The surface covered by this nanobody consists of a helix, a short loop and an exposed β-strand edge on the acylphosphatase of Pseudothermotoga lettingae.

Target sequence: MQALFIKISGRVHGVGFRYFTYKLANKMKIKGYVRNAEDGSVEIHAEAPEEILVEFLKAVSIGPPMATVISVKYERVAGQNFTSFDIVP

Starting binder: QWQLVESGGGLVQAGGSLRLSCTASGFIFRISIIGWYRQTAGNEREWVALIDGLGTPYYADSVKGRFTISRDNAKNTVYLQMNSLKPEDTAVYYCTALTLNTSRGEMRRYWGQGTPVTVSS

All structures and binding effects here, however plausible, are computed rather than measured. Numbering is sequential along each chain and follows no antibody scheme.

In the binder's CDR3, G105, M107 and R109 pair backbone to backbone with target Y74, V72 and I70. Binder W47, L50 and Y58 gather around I62 of the target helix, while binder Y37 and W111 rest against target T68. Salt bridges join binder E44 to target R11 and binder D52 to target K58. Each step changes the parent, meaning the best binder so far.

Step 1 makes T102→P at a CDR3 position with no lasting target contact. Predicted binding strength seems about level with the parent's. Proline finds no contact either, and the change is not kept.

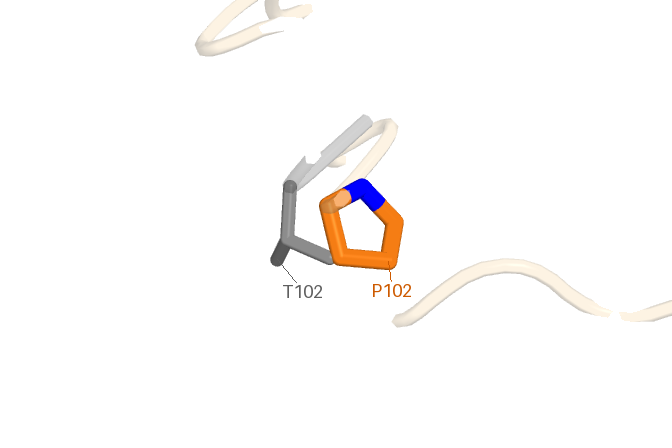
T102→P, with no target residue near enough to draw; close-ups show old side chains gray, new ones orange and target residues blue. Only one of the repeated predictions is pictured each time, with dashes for its possible hydrogen bonds; the text goes by what most predictions agree on, which may be fewer bonds.

Step 2 combines L54→H in CDR2 with R108→Y in CDR3. The leucine grazes target K58, and the arginine target I70 and S71. The computed verdict is an impaired binder. No reliable pose emerges, so contacts cannot explain the loss.

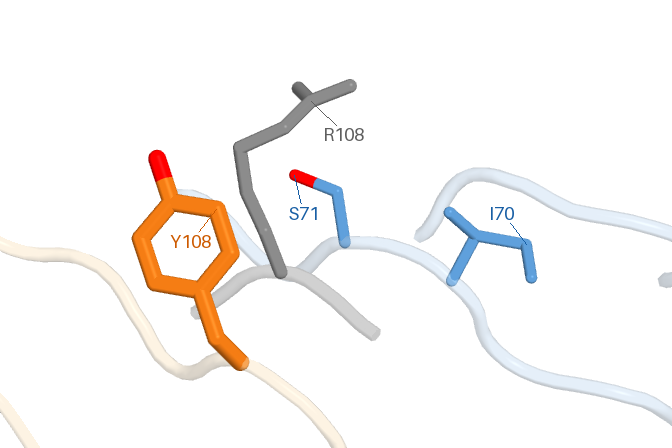
R108→Y beside target I70 and S71.

Step 3 makes Y58→E, G105→L and E106→F. The CDR2 tyrosine covers target I62, the glycine pairs with target Y74, and the glutamate hydrogen-bonds to target S71 and lies against K73. This binder is expected to bind far less tightly. Its placement is uncertain, but putting a charge beside nonpolar I62 may contribute.

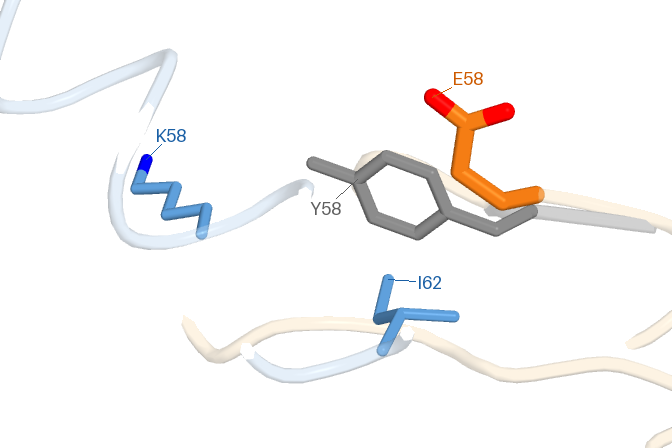
Y58→E, laid onto the parent's pose, with target K58 and I62.

Step 4 brings M107→L and R109→W. These strand-pairing residues lean on target V72 and I70 respectively, and the arginine also hydrogen-bonds to the target's V69 backbone. The modelled complex is likely looser than the parent's. Its geometry is unresolved, and neither change can be singled out.

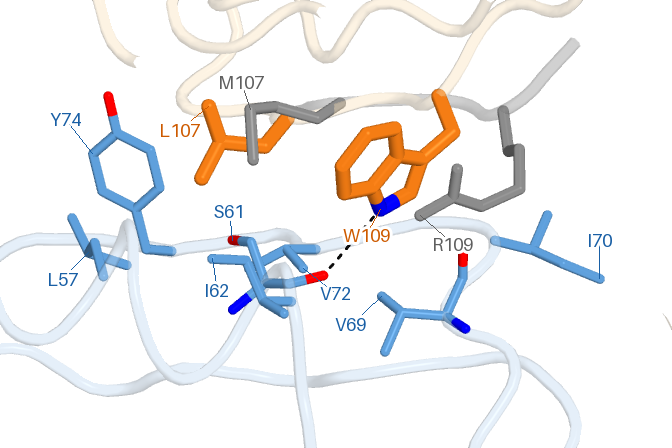
M107→L and R109→W near target L57, I70 and V72.

Step 5 pairs L98→W, where CDR3 meets target S61, with R109→T, replacing the arginine that holds target V69 and I70. Were the binder to take on both, the predicted result would be a large loss of binding. No dependable pose results; crowding by tryptophan and threonine's short reach are possible causes.

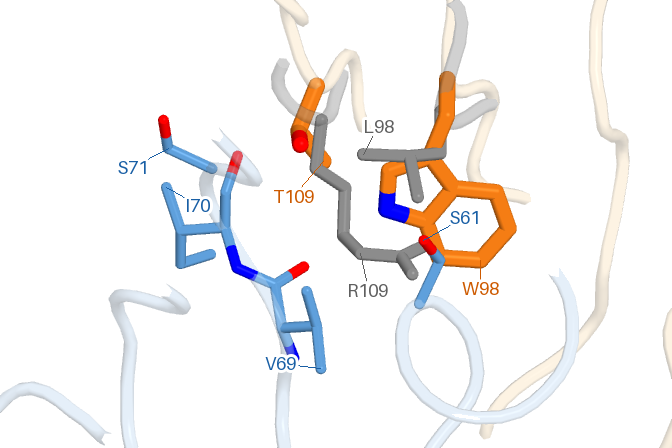
L98→W and R109→T, laid onto the parent's pose, near target S61, V69 and I70.

Step 6 makes T99→V, at a CDR3 residue without steady target contact. Predicted binding strength is far higher, and this variant becomes the parent. Valine also stays off the target, but binder I33 now meets target I62, and binder M107 reaches target L57. Swapping a hydroxyl for a methyl may help the loop settle into a better-fitting shape.

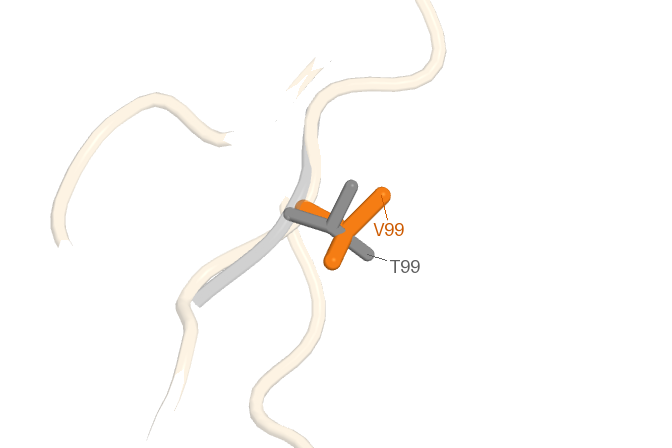
T99→V, with no target residue close enough to show.

Step 7 makes L98→N, T102→I and G105→N. The leucine touches target S61, while the threonine brushes target Y74 and the glycine pairs with its backbone. The predicted verdict is a greatly impaired binder. Without a trustworthy pose, lost nonpolar packing at position 98 is only one candidate explanation.

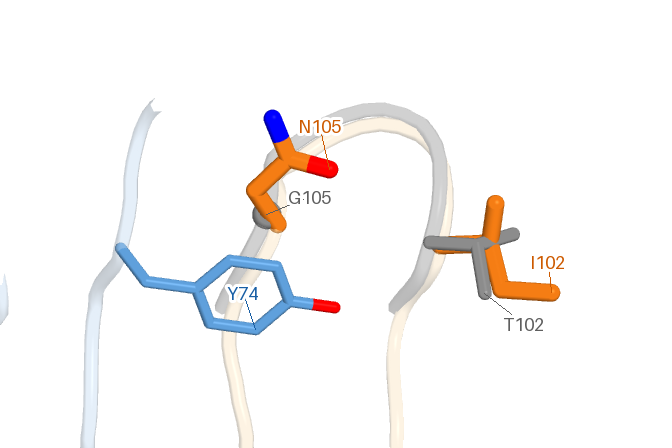
G105→N and T102→I beside target Y74.

Step 8 makes L98→Y alone, again replacing the leucine against target S61. The binder is expected to bind far less tightly. It cannot be placed with confidence, but the large, rigid ring may not fit beside the helix.

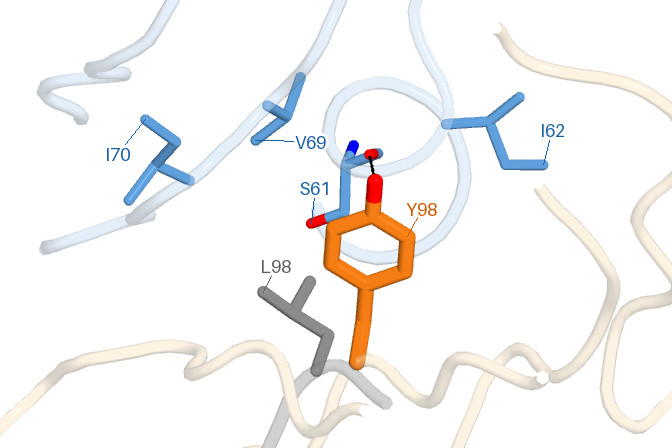
L98→Y among target S61, I62, V69 and I70.

Step 9 combines L100→V, G105→L and M107→H in CDR3. All the old residues contact target Y74, and the methionine also lies against target L57 and V72. The computed complex is likely far looser than the parent's. Its arrangement is unclear, though polar histidine may suit that hydrophobic patch poorly.

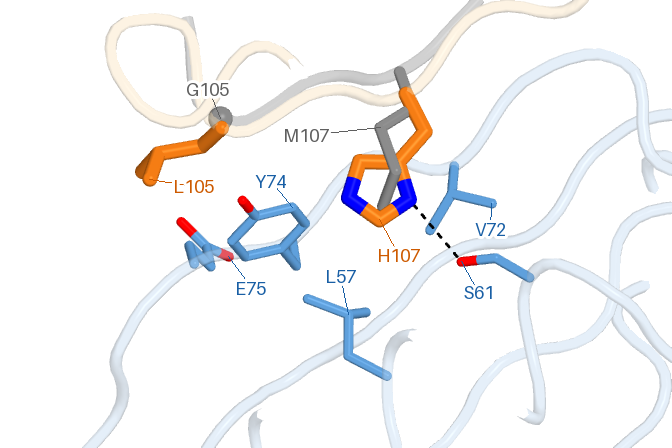
M107→H and G105→L near target L57, V72 and Y74.

Step 10 joins T102→M, at the fringe of target Y74, to R109→W, at target V69 and I70. Adopting them would bring a predicted loss of binding. Methionine still only skims Y74. Tryptophan keeps the I70 backbone pairing and engages target S61 and I62, but gives up the V69 hydrogen bond and I70 packing. Among other shifts, binder Y37 leaves target T68, and binder R104 approaches the like-charged target K73. The new helix contacts apparently fail to repay these costs.

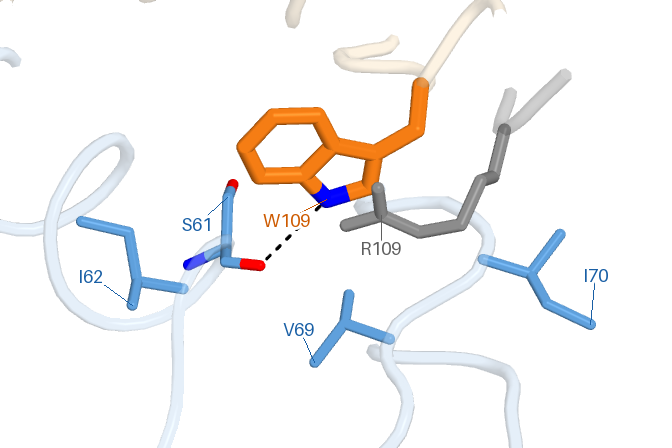
R109→W with target S61, I62, V69 and I70.

Step 11 makes G105→R and M107→R, replacing the glycine paired with target Y74 and the methionine over target L57, V72 and Y74. Modelled binding strength seems lower than the parent's. The backbone pairing survives and binder R105 lies on Y74, but the R107 side chain retains only L57. A charged group probably covers this patch less well.

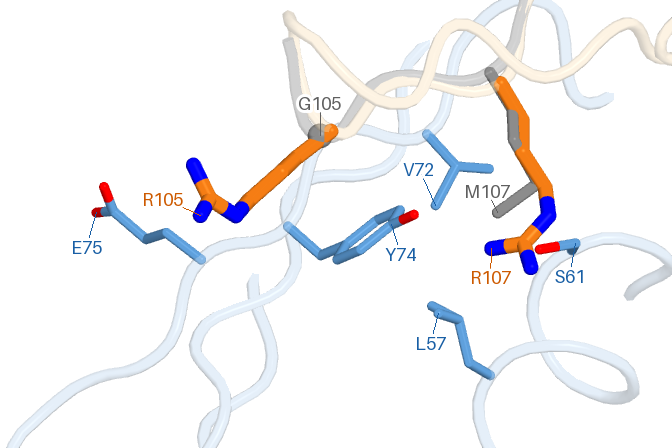
M107→R and G105→R near target L57, V72 and Y74.

Step 12 makes D52→K, E106→Y and M107→W. The CDR2 aspartate bridges to target K58, the glutamate rests on target K73, and the methionine fills the hydrophobic patch. The computed verdict is a severely impaired binder. No firm pose is available; repulsion between lysines and tryptophan's bulk are both plausible causes.

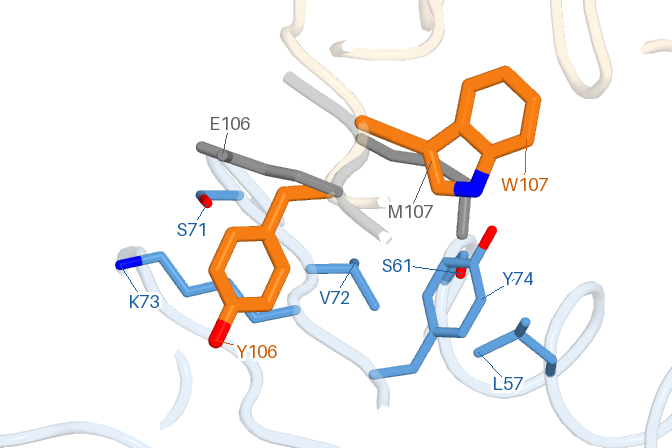
M107→W and E106→Y, laid onto the parent's pose, near target L57, V72 and K73.

Step 13 brings L100→W and R109→L, where the old residues contact target Y74 and target V69 and I70, respectively. The binder is expected to bind much less tightly. Its position is uncertain, although leucine's inability to form side-chain hydrogen bonds may matter.

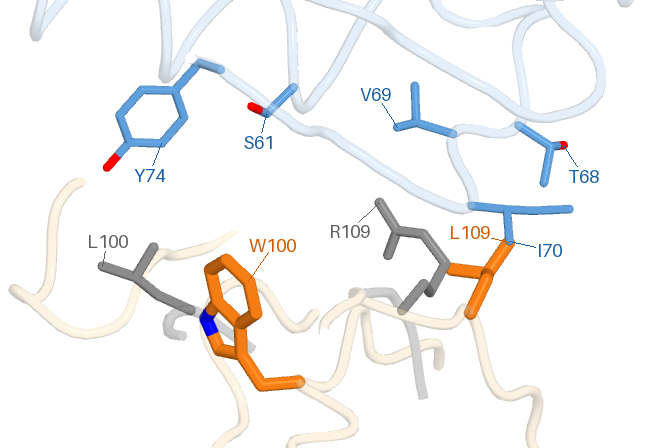
R109→L and L100→W near target V69, I70 and Y74.

Step 14 combines M107→Y, on the hydrophobic patch, with R108→G, at a residue lightly touching target I70 and S71. The predicted complex is likely much looser. With no settled pose, we can only suspect that the ring fits badly or that glycine makes the strand too flexible.

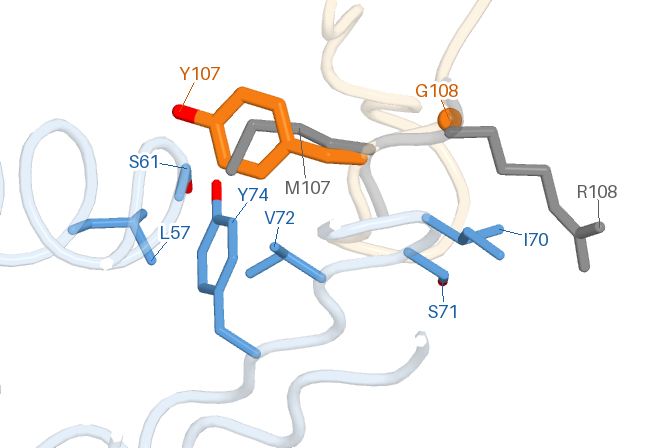
M107→Y and R108→G near target L57, I70, S71 and V72.

Step 15 makes I28→N and I34→L, at CDR1 residues lacking steady target contact, and M107→A over target L57, V72 and Y74. Taking these on would cause a large predicted loss of binding. Alanine keeps the backbone bond to V72 but none of the packing. That suggests pairing alone is insufficient, though the CDR1 changes may contribute.

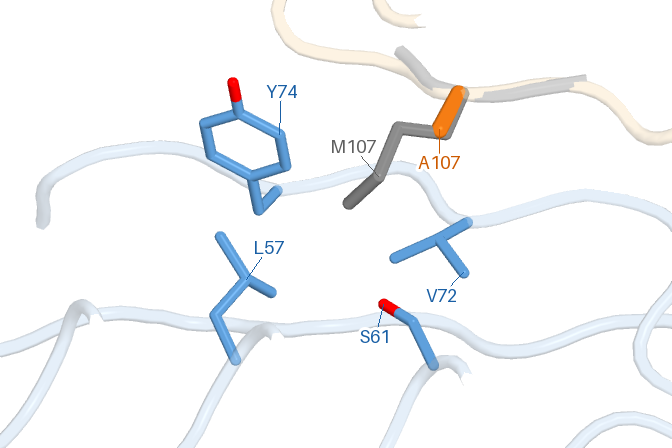
M107→A with target L57, S61, V72 and Y74.

Step 16 makes I33→Q, L54→G and L100→V. The CDR1 isoleucine presses on target I62, L54 grazes target K58, and L100 rests on target Y74. Computed binding strength seems higher, and all three changes enter the parent. Their own contacts fade, and binder L98 leaves target S61, while binder W111 gains target I70. The binder may seat itself differently, but the contacts do not clearly explain the gain.

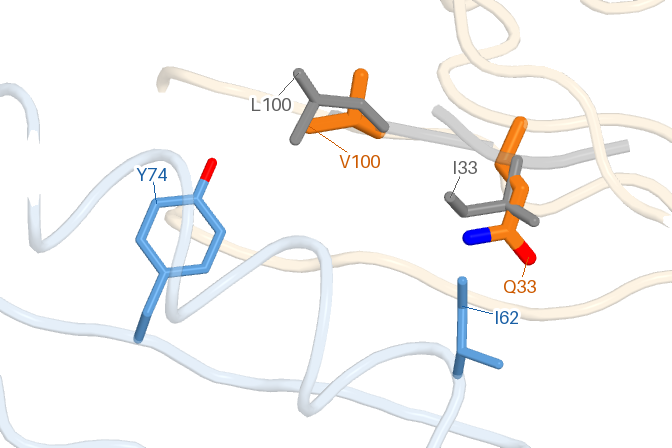
I33→Q and L100→V with target I62 and Y74.

Step 17 pairs E106→I with R109→T. The glutamate lies along target K73; the arginine holds target I70 and now hydrogen-bonds to the backbone of target S61 as well as V69. The predicted verdict is a much poorer binder. The pose is undetermined, but threonine is probably too short to link helix and strand.

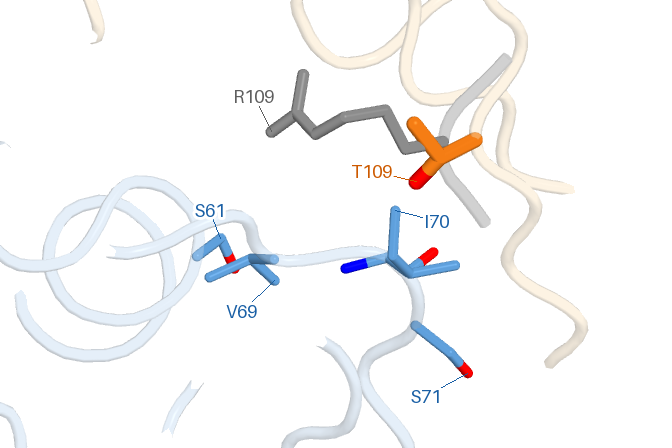
R109→T, laid onto the parent's pose, near target S61, V69 and I70.

Step 18 makes V100→P and T102→P, at residues that only skim target Y74. The binder is expected to bind more tightly, and both changes are kept. P100 has no steady contact and P102 remains marginal, while binder R109 gains packing against target V69. The prolines may stiffen CDR3 in a useful shape. T102→P alone is neutral in the starting design, so the gain may come from P100 or from the pair.

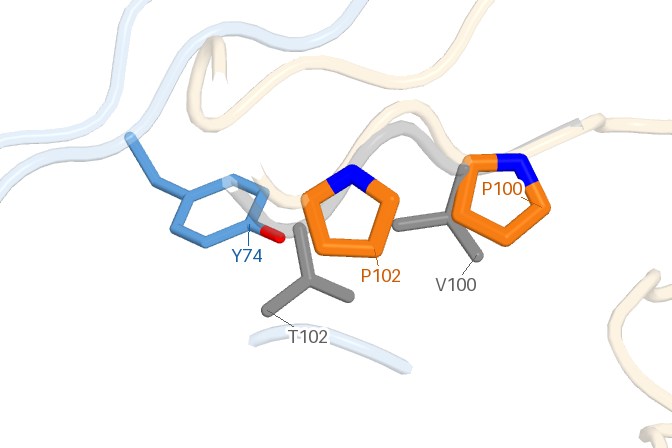
T102→P and V100→P beside target Y74.

This variant is the best overall, with predicted binding far better than the start's and a confidently modelled interface. It carries I33→Q, L54→G, T99→V, L100→P and T102→P.

Final binder: QWQLVESGGGLVQAGGSLRLSCTASGFIFRISQIGWYRQTAGNEREWVALIDGGGTPYYADSVKGRFTISRDNAKNTVYLQMNSLKPEDTAVYYCTALVPNPSRGEMRRYWGQGTPVTVSS

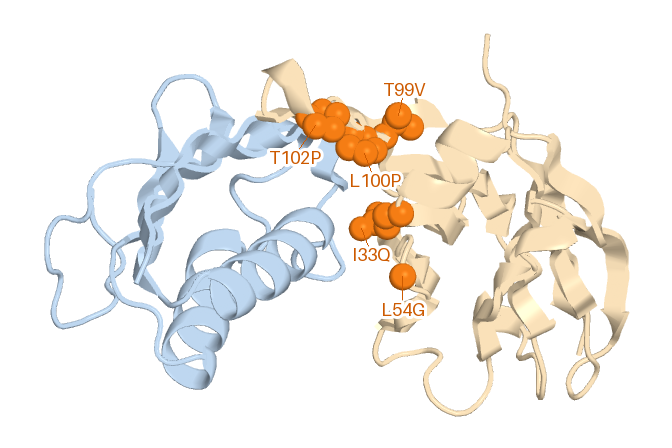
The whole final complex, with the target pale blue, the binder pale orange and side chains that differ from the start as orange spheres.

The predictions favor a binder whose positions 105, 107 and 109 pair with the target's strand edge. They prefer glycine at 105, flexible, nonpolar methionine at 107 over target L57, V72 and Y74, and long, hydrogen-bonding arginine at 109, although these are only ever replaced alongside other changes. The best designs also retain aromatic or aliphatic W47, L50 and Y58 around target I62, aromatic Y37 and W111 on target T68, and acidic E44 and D52 opposite target R11 and K58.

The predictions disfavor tyrosine at binder position 98, and combinations that put a charged, aromatic or tiny residue at 107 or remove the arginine at 109. They reward keeping this core and adjusting its surroundings, with valine at 99 and, as groups, Q33 and G54 with a smaller residue at 100, and prolines at 100 and 102.